# Recognition of a response regulator by a nanobody

A glutamate stood on one of the target's helices, a charged side chain just ahead of a greasy stretch of leucine, valine, isoleucine and methionine. The target came from a Candidatus Brocadiales response regulator, of the kind that joins a CheY-like receiver domain to a winged-helix DNA-binding domain.

Target sequence: MNTILVVDDNTNICYMMKHYLEEMKYDVITSHSGMDALEKVKNLKPDVMLLDIVMTGMGGLEVLRRVRLFDKDIGIIMISGLLDNTFSKTAFENGADEYITKPFDLDHLHECILVDLIMRSKQ

Starting nanobody: QLQLVESGGGLVQAGGSLRLSCTASGSELSMGWFRQGPGKEREFVAVILKDESRQYYVDSVKGRFTISRDNAKNTLYLQMNSLKSEDTAVYYCAAIEYKNGEVQLYWGKGTRVTVSS

Predicted complex (target, then binder):
């Protein structure tokens, strides 16, 4: 069973995504801060992280940068409330696999998760 | 039930090009290409979403390979340019489905690509 870490300081968004992904039979871990997310990546080794860019305290781009220092295998999909091609370019340069803007299609999000799982699976 | 048939493999010199095709009977799934080199495990090469909105590649082929699909013909393509000896492998077409908490991959028989120096 694949494990997804959802990182967003908006708890309602975390609950919505958690509910959706659990219906799709994923194990879902939530985090509401960048520091907690780093700890959970280290200790729980999720397969994919859904990572909001704008968060109080440590933002998602900094979480991305720090995770890639110690984990090259985790899939990372960035999620943004708005639209700036500068943020998407920076995310990809720092090792994100995808960048999705809110609002987003849940079927499309799931396809991106599947691709991450496939891209990063061991043979 | 689901059948995937690859074609287009062959012998090519380094720096050359090949185009692989895969026909899939009745599939509207996300699809991709994997490869297995001599003495190696099967590895991901490229994938394209069922709606064609995004394509993903392993780093070693970025800029050289292009995945595409024609959903009306249920056909997947891989254009391989600037081929290198390390691209030598059996290339497999795959269809990707998520069921009951697991990724399910449906495989073709493979098509052999040999890149000579």
């Amino acid at each position: 069973m694949n494990t997804i870490l959802v990182v967003d300081d908006n708890t309602n968004i975390c609950y919505m995504m958690k509910h959706y992904l659990e219906e799709m039979k994923y194990d879902v871990i939530t985090s509401h801060s960048g520091m907690d997310a780093l700890e959970k990546v280290k200790n729980l080794k999720p397969d994919v992280m859904l990572l909001d860019i704008v968060m109080t305290g440590m933002g998602g781009l900094e979480v991305l940068r720090r995770v890639r220092l110690f984990d090259k295998d985790i899939g990372i999909i960035m999620i943004s409330g708005l639209l700036d091609n500068t943020f998407s370019k920076t995310a990809f340069e720092n090792g994100a696999d995808e960048y999705i803007t809110k609002p987003f299609d849940l079927d499309h999000l799931h396809e991106c998760i599947l691709v991450d799982l496939i891209m990063r699976s061991k043979q | 039930q689901l059948q995937l048939v690859e074609s287009g493999g062959g012998l090519v010199q380094a720096g050359g090009s090949l185009r692989l095709s895969c026909t899939a009977s009745g599939s509207e799934l996300s699809m991709g290409w994997f490869r297995q080199g001599p003495g190696k495990e099967r590895e991901f090469v490229a994938v394209i979403l069922k709606d064609e909105s995004r394509q993903y590649y392993v780093d070693s082929v970025k800029g050289r390979f292009t995945i595409s699909r024609d959903n009306a013909k249920n056909t997947l393509y891989l254009q391989m340019n600037s081929l290198k000896s390390e691209d030598t492998a059996v290339y497999y077409c795959a269809a990707i489905e998520y069921k009951n908490g697991e990724v399910q991959l449906y495989w073709g028989k493979g098509t052999r690509v040999t890149v000579s120096s």

All structures and binding outcomes were computed, not measured. Numbering runs sequentially along each chain and follows no antibody scheme.

In the starting model, the binder's Ser30, Leu49 and Lys50 surrounded that glutamate, Glu111, while its Phe34, Phe44, Ile96, Val103 and Leu105 gathered around target Ile118. Each mutant was built on and compared with the baseline, the best design so far, and was set aside unless it ranked higher.

## 1. K50R and Y98V

Binder Lys50 formed a salt bridge with target Glu111, and Tyr98, in the CDR3 loop, lay against target Tyr26, His110 and Leu114. With both swapped, predicted affinity fell sharply. No reliable pose emerged, and the loss could not be assigned to either swap.

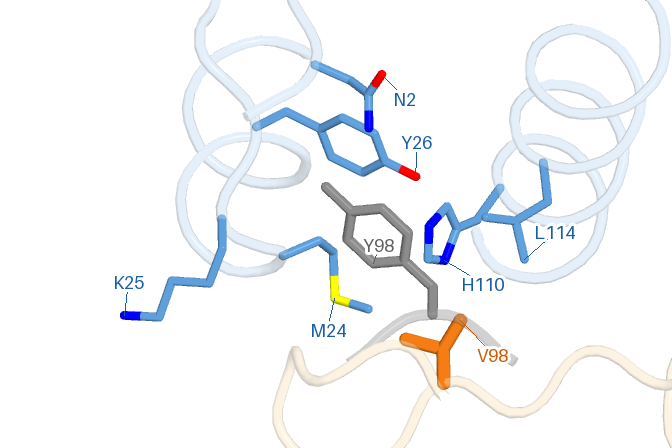
Y98V laid onto the earlier pose near target Tyr26, His110 and Leu114, with the old side chain gray, the new one orange and target residues blue. Throughout, dashed lines are the polar contacts of just the one model drawn; the discussion ignores those that don't recur across predictions.

## 2. L49R

Leu49, in the binder's CDR2 loop, rested against target Glu111. Benchmarked against the baseline, the L49R mutant ranked lower for predicted binding. Its placement was uncertain, but a complementary charge apparently did not make up for leucine's compact nonpolar surface.

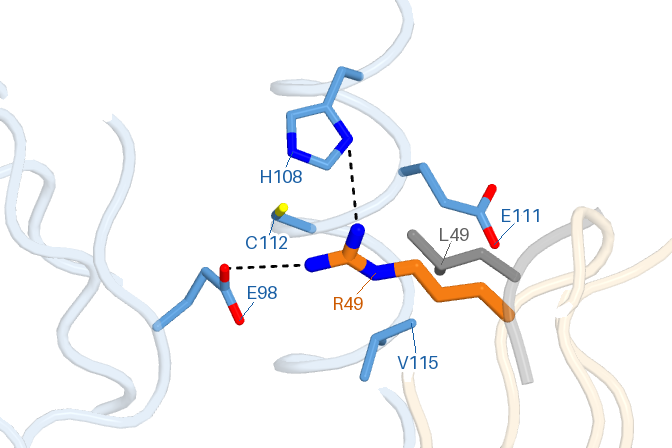
L49R beside target Glu98, Glu111 and Val115.

## 3. L49E

The same leucine against target Glu111 became glutamate. The binder bearing L49E was predicted to stick far less well than the baseline. The complex could not be modelled with confidence, though repulsion between neighboring acids would explain why glutamate fared worse than arginine.

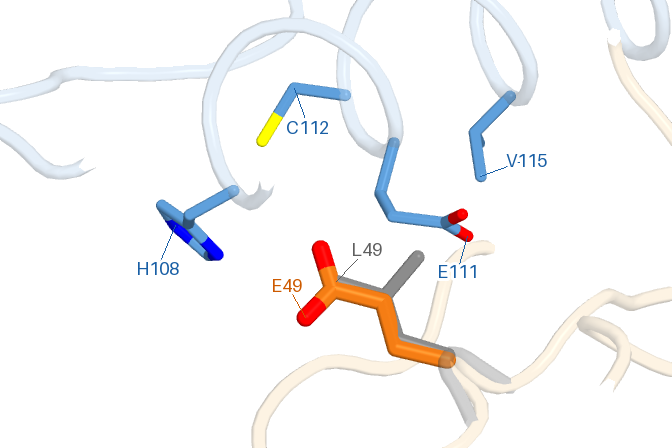
L49E laid onto the earlier pose near target His108, Glu111 and Val115.

## 4. V47G and R54T

Binder Val47 touched target Val115, while Arg54 made a salt bridge to Glu98 on a target strand. Predicted affinity went down for this mutant, and its pose was unresolved. Lost packing, a lost charge pair or both may have been responsible.

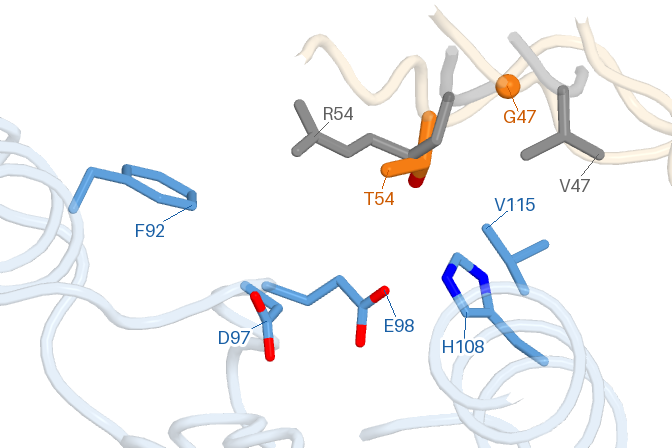
V47G and R54T with target Phe92, Glu98 and Val115.

## 5. L105F

Leu105, late in the binder's CDR3, leaned on target Ile118. Against the baseline, L105F ranked higher for predicted binding and was carried forward. The phenylalanine kept that contact and reached target Ser121 and Gln123, suggesting that a broad ring suited the chain's end.

Elsewhere, binder Arg54 gained a salt bridge to target Glu111, and binder Tyr98 and Glu102 hydrogen-bonded to the backbones of target Met24 and Met1, respectively. The binder's Ser30, Phe34 and Val47 lost contacts.

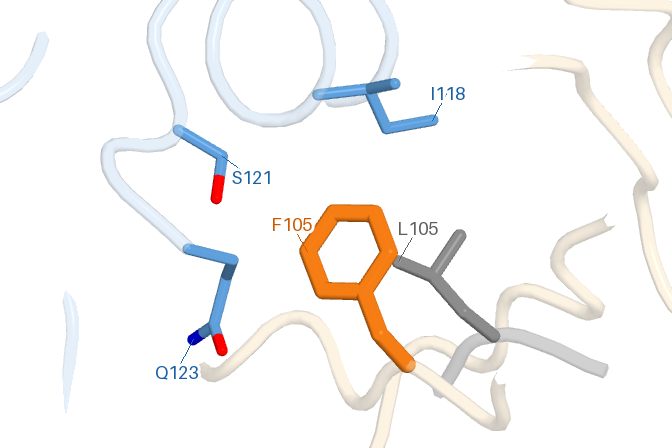
L105F beside target Ile118, Ser121 and Gln123.

## 6. Y56F and V103E

Binder Tyr56 covered target Val115, and binder Val103 met target Leu117. The nanobody bearing both swaps was predicted to hold far more weakly than the baseline, and no dependable pose was found. A charge beside leucine was plausibly costly, but the missing tyrosine hydroxyl may also have mattered.

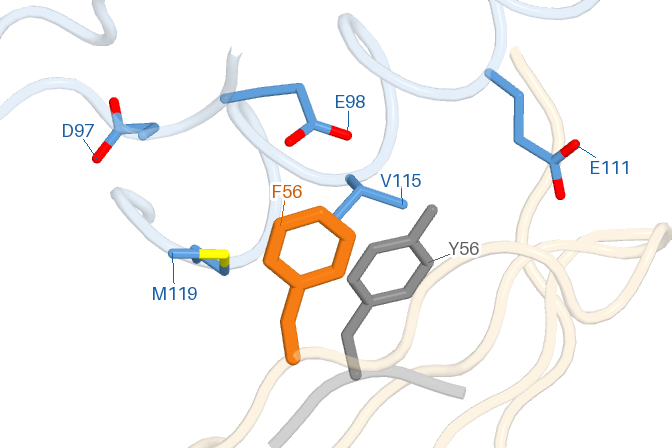
Y56F with target Glu98, Val115 and Met119.

## 7. F105E

Binder Phe105 spanned target Ile118, Ser121 and Gln123. With F105E, predicted affinity dropped. The glutamate only grazed Ser121, and the pose shifted, gaining hydrogen bonds to target Glu111 but losing a salt bridge there and bonds to target Met1 and Asn2. A flexible acid seemed a poor substitute for the ring's packing surface.

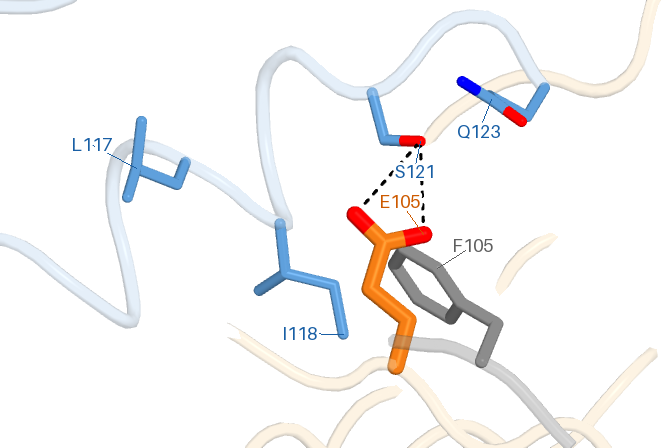
F105E near target Ile118, Ser121 and Gln123.

## 8. I96Q and Y98I

Binder Ile96 sat by target Ile118, while Tyr98 touched target Met24, Tyr26 and Leu114 and bonded to the Met24 backbone. Compared with the baseline, this mutant ranked far lower for predicted binding. It had no trustworthy pose. Added polarity beside the hydrophobic helix and removal of the aromatic ring were both possible causes.

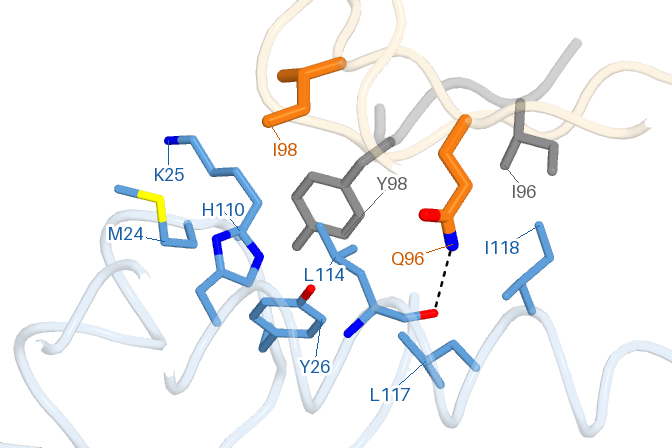
I96Q and Y98I with target Met24, Tyr26, Leu114 and Ile118.

## 9. S30T and V47I

In the baseline, Ser30 of the binder's CDR1 had no steady partner, and Val47 only brushed target Ile118. The binder bearing S30T and V47I was predicted to stick better and became the baseline.

In a shifted pose, Thr30 hydrogen-bonded to and rested against target Glu111, while Ile47 reached target Val115 and Ile118. Binder Lys50 also engaged Glu111, although Phe44, Arg54 and Tyr98 each gave up a contact. Each swap added a carbon that may have filled space, but their contributions were not separated.

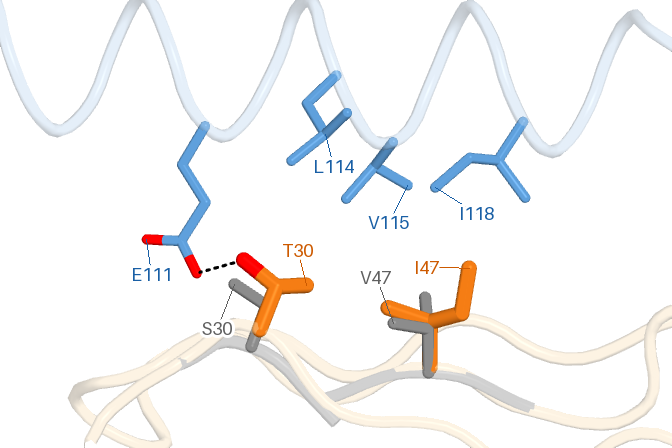
S30T and V47I near target Glu111, Val115 and Ile118, with the old binder laid onto the new pose.

## 10. I47V and I96L

Binder Ile47 contacted target Val115 and Ile118, and binder Ile96 contacted target Leu114 and Ile118. Predicted affinity declined with these swaps. Val47 kept only Val115, Leu96 kept only Ile118, and binder Tyr98 lost Leu114. Thinner coverage of the helix was a possible cause, as was leucine's different branching.

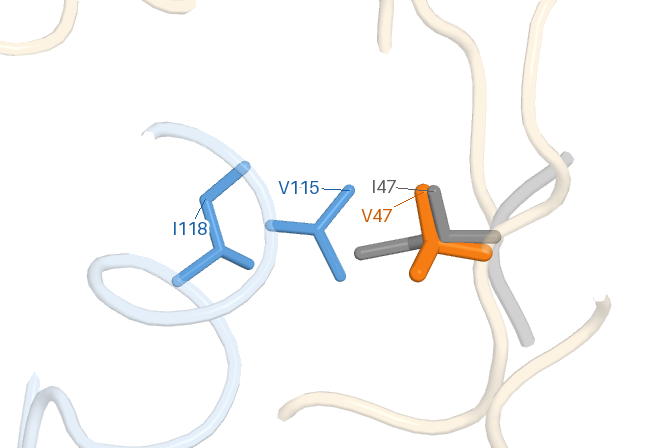
I47V beside target Val115 and Ile118.

## 11. T30K and Y98F

Binder Thr30 hydrogen-bonded to target Glu111, while Tyr98 bonded to target Asn2 and lay against Tyr26, His110, Leu114 and Leu117. Set against the baseline, the mutant ranked far lower for predicted binding.

The pose moved, Lys30 scarcely reached Glu111, and binder Lys50 lost its hold on that acid. Phe98 retained most of the ring's contacts but lacked the hydroxyl to bond with Asn2. Lost hydrogen bonds at either site could have contributed.

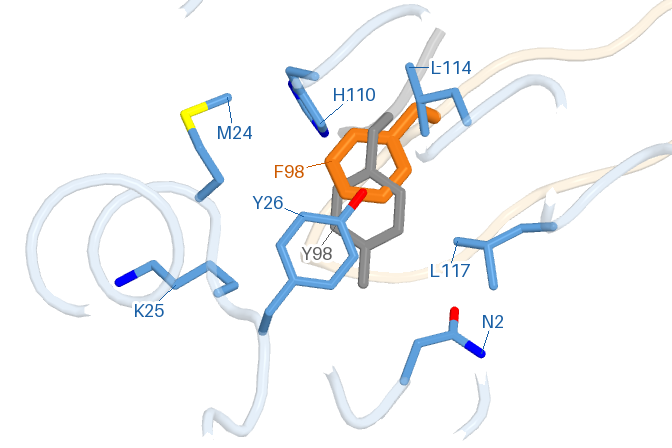
Y98F among target Asn2, Tyr26, His110 and Leu114.

## 12. I47V and I96V

The binder's Ile47 and Ile96, which between them covered target Leu114, Val115 and Ile118, both became valine. This nanobody was predicted to grip better than the baseline and replaced it.

Val47 touched target Val115 and Val96 touched target Ile118. Binder Phe44, Phe105 and Trp107 gained contacts with target Ile118, Ser121 and Gln123, respectively, while Tyr98 and Val103 each lost one. Since mutant 10 differed only at position 96, valine was favored over leucine there, perhaps because its smaller size let the aromatic residues settle closer.

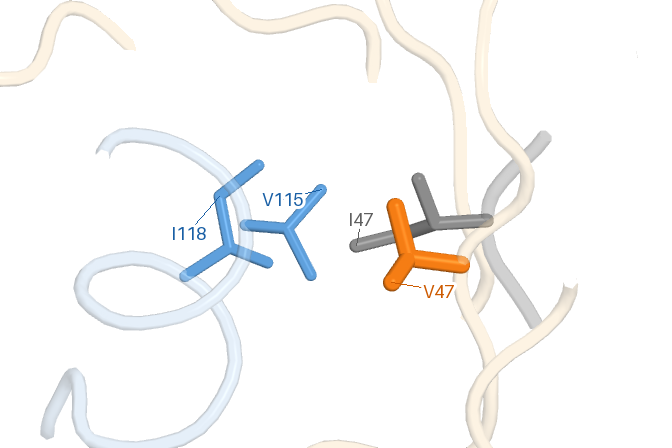
I47V with target Val115 and Ile118.

## 13. R54V and Y98H

Binder Arg54 paired with target Glu98, and binder Tyr98 bonded to target Asn2 amid Tyr26, His110 and Leu117. Predicted affinity was steeply down for this mutant. No convincing pose remained. Valine could not form the salt bridge and histidine offered a smaller ring, so either swap might have hurt.

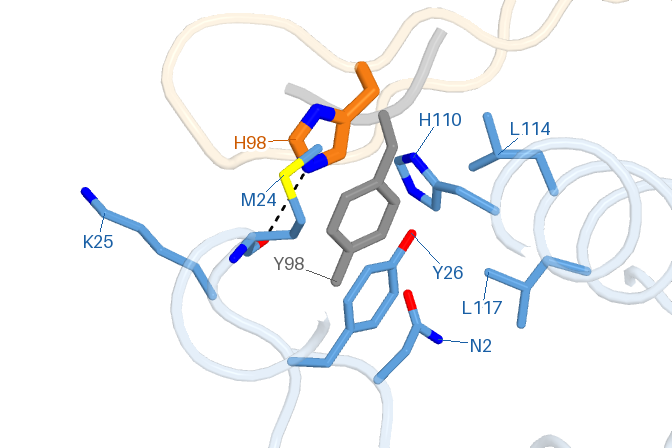
Y98H near target Asn2, Tyr26, His110 and Leu117.

## 14. G101Y

Gly101, in the binder's CDR3, skimmed target Met1, Asn2 and Lys25. Benchmarked against the baseline, G101Y ranked lower for predicted binding. The new ring lay on Lys25, but binder Tyr98 lost its hydrogen bond to target Asn2 while picking up Met24. The added bulk may have disturbed how the loop sat.

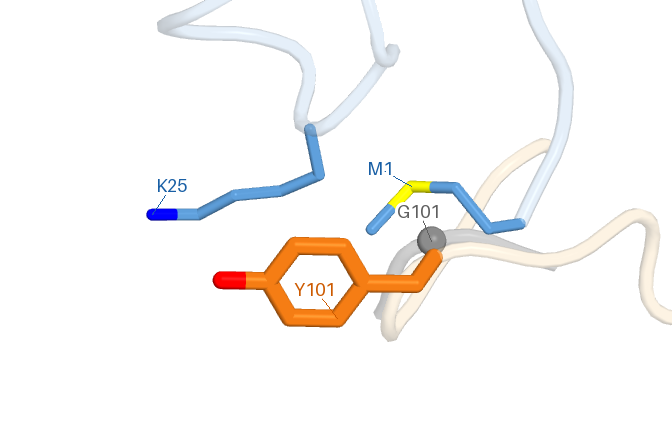
G101Y beside target Met1 and Lys25.

## 15. F105S

Binder Phe105 now rested on target Ser121 and Gln123. The binder bearing F105S was expected to stick less well than the baseline. Serine found no lasting contact, and binder Trp107 lost Gln123, although Val96 gained target Leu114. The side chain was probably too short to reach the target's tail.

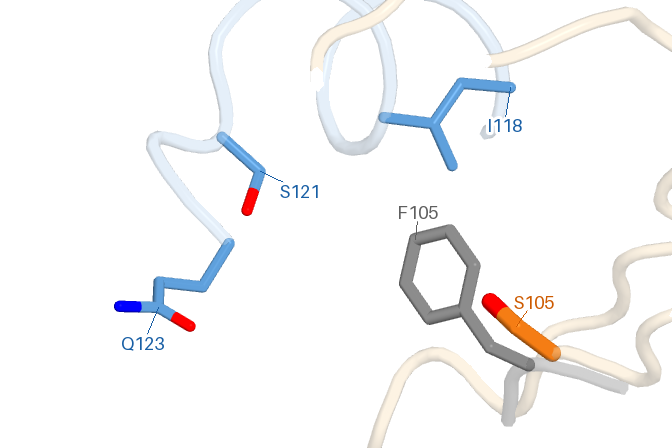
F105S with target Ile118, Ser121 and Gln123.

## 16. L49N and Y98V

Binder Leu49 lay against target Glu111, and Tyr98 touched target Asn2, Tyr26, His110 and Leu117. Computed affinity fell a long way with this pair. Asn49 made only glancing contacts and Val98 reached only target Leu114. A new salt bridge from binder Lys50 to Glu111 apparently could not offset those losses.

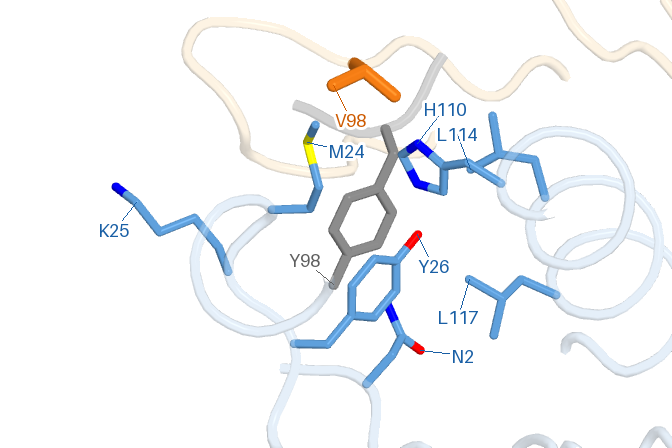
Y98V near target Asn2, Tyr26 and Leu114.

## 17. Y98V and F105E

Binder Tyr98 occupied the patch around target Asn2 and Tyr26, while Phe105 covered target Ser121 and Gln123. Relative to the baseline, the mutant ranked far lower for predicted binding. Val98 retained only Tyr26, and Glu105 had no stable partner. The drop exceeded that for F105E alone, hinting at a cost from Y98V, although the baselines differed.

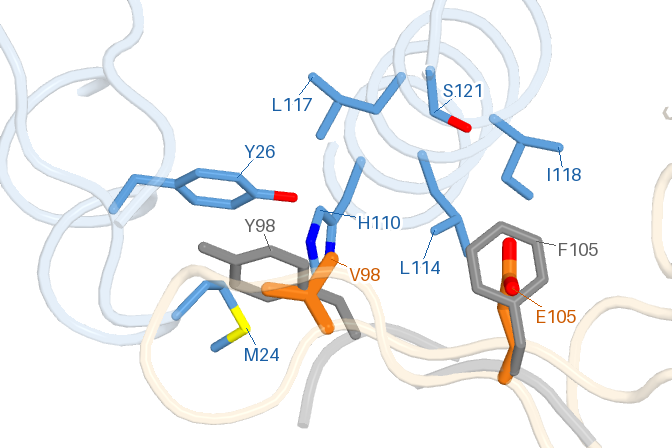
Y98V and F105E with target Tyr26, Ile118 and Ser121.

## 18. L49R and Y98V

Binder Leu49 met target Glu111, and Tyr98 bonded to target Asn2 while packing against its neighbors. The binder bearing both swaps was predicted to hold far less well than the baseline. Arg49 kept the Glu111 contact and formed a salt bridge with target Glu98, but Val98 hardly met the target. The new charge pair seemingly could not compensate, in keeping with the earlier result for L49R alone.

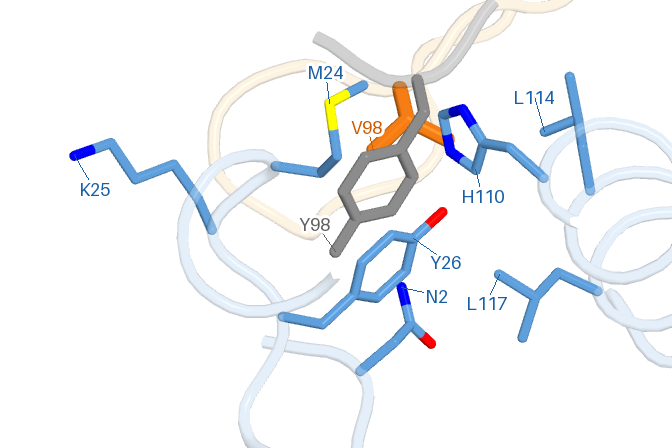
Y98V near target Met24, His110 and Leu114.

## 19. Y56T and G101Y

Binder Tyr56 hydrogen-bonded to target Glu98 and covered Val115 and Met119, while Gly101 lightly touched target Met1, Asn2 and Lys25. Predicted affinity dropped sharply, and the pose was indeterminate. G101Y alone had cost less on the same baseline, which pointed to an added penalty from Y56T, probably because threonine lacked tyrosine's reach and surface.

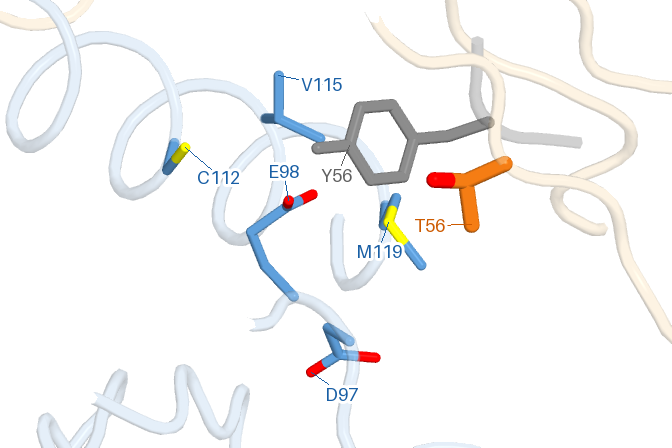
Y56T with target Glu98, Val115 and Met119.

## The best design

Mutant 12 was the best overall and ranked far above the start for predicted binding. It carried S30T, I96V and L105F, with position 47 back at valine, and its interface was modelled with confidence.

Final sequence: QLQLVESGGGLVQAGGSLRLSCTASGSELTMGWFRQGPGKEREFVAVILKDESRQYYVDSVKGRFTISRDNAKNTLYLQMNSLKSEDTAVYYCAAVEYKNGEVQFYWGKGTRVTVSS

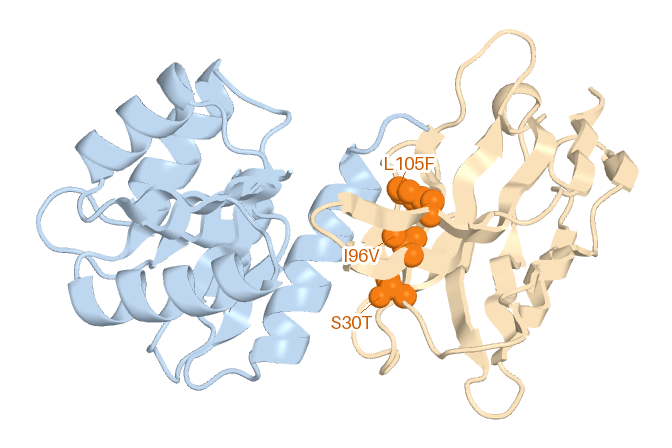
The final complex, with the target pale blue, the binder pale orange and side chains that differ from the start as orange spheres.

## What this target wants from a binder

The predictions favored a fitted hydrophobic cover over the target helix from Leu114 to Met119, supplied by the binder's Phe34, Phe44, Val47, Val96 and Val103. The preferred size depended on location: valine outranked leucine at binder position 96, whereas phenylalanine outranked leucine, glutamate and serine at 105, beside the target's tail.

Around that core, the favored binder met target Glu111 with the hydroxyl of Thr30, the backbone of Lys50 and the nonpolar side chain of Leu49. It met target Glu98 with Arg54 and Tyr56. Binder Tyr98 offered its ring to target Tyr26, His110 and Leu117 and a hydrogen bond to Asn2. Every mutant that replaced this tyrosine ranked far lower, although each also carried a second swap.

The predictions argued against either charge at binder position 49, a bulky ring at 101, and small or acidic side chains at 105. Less directly, they disfavored lysine at 30, polar residues at 96 and 103, and the loss of Arg54 or of the tyrosines at 56 and 98.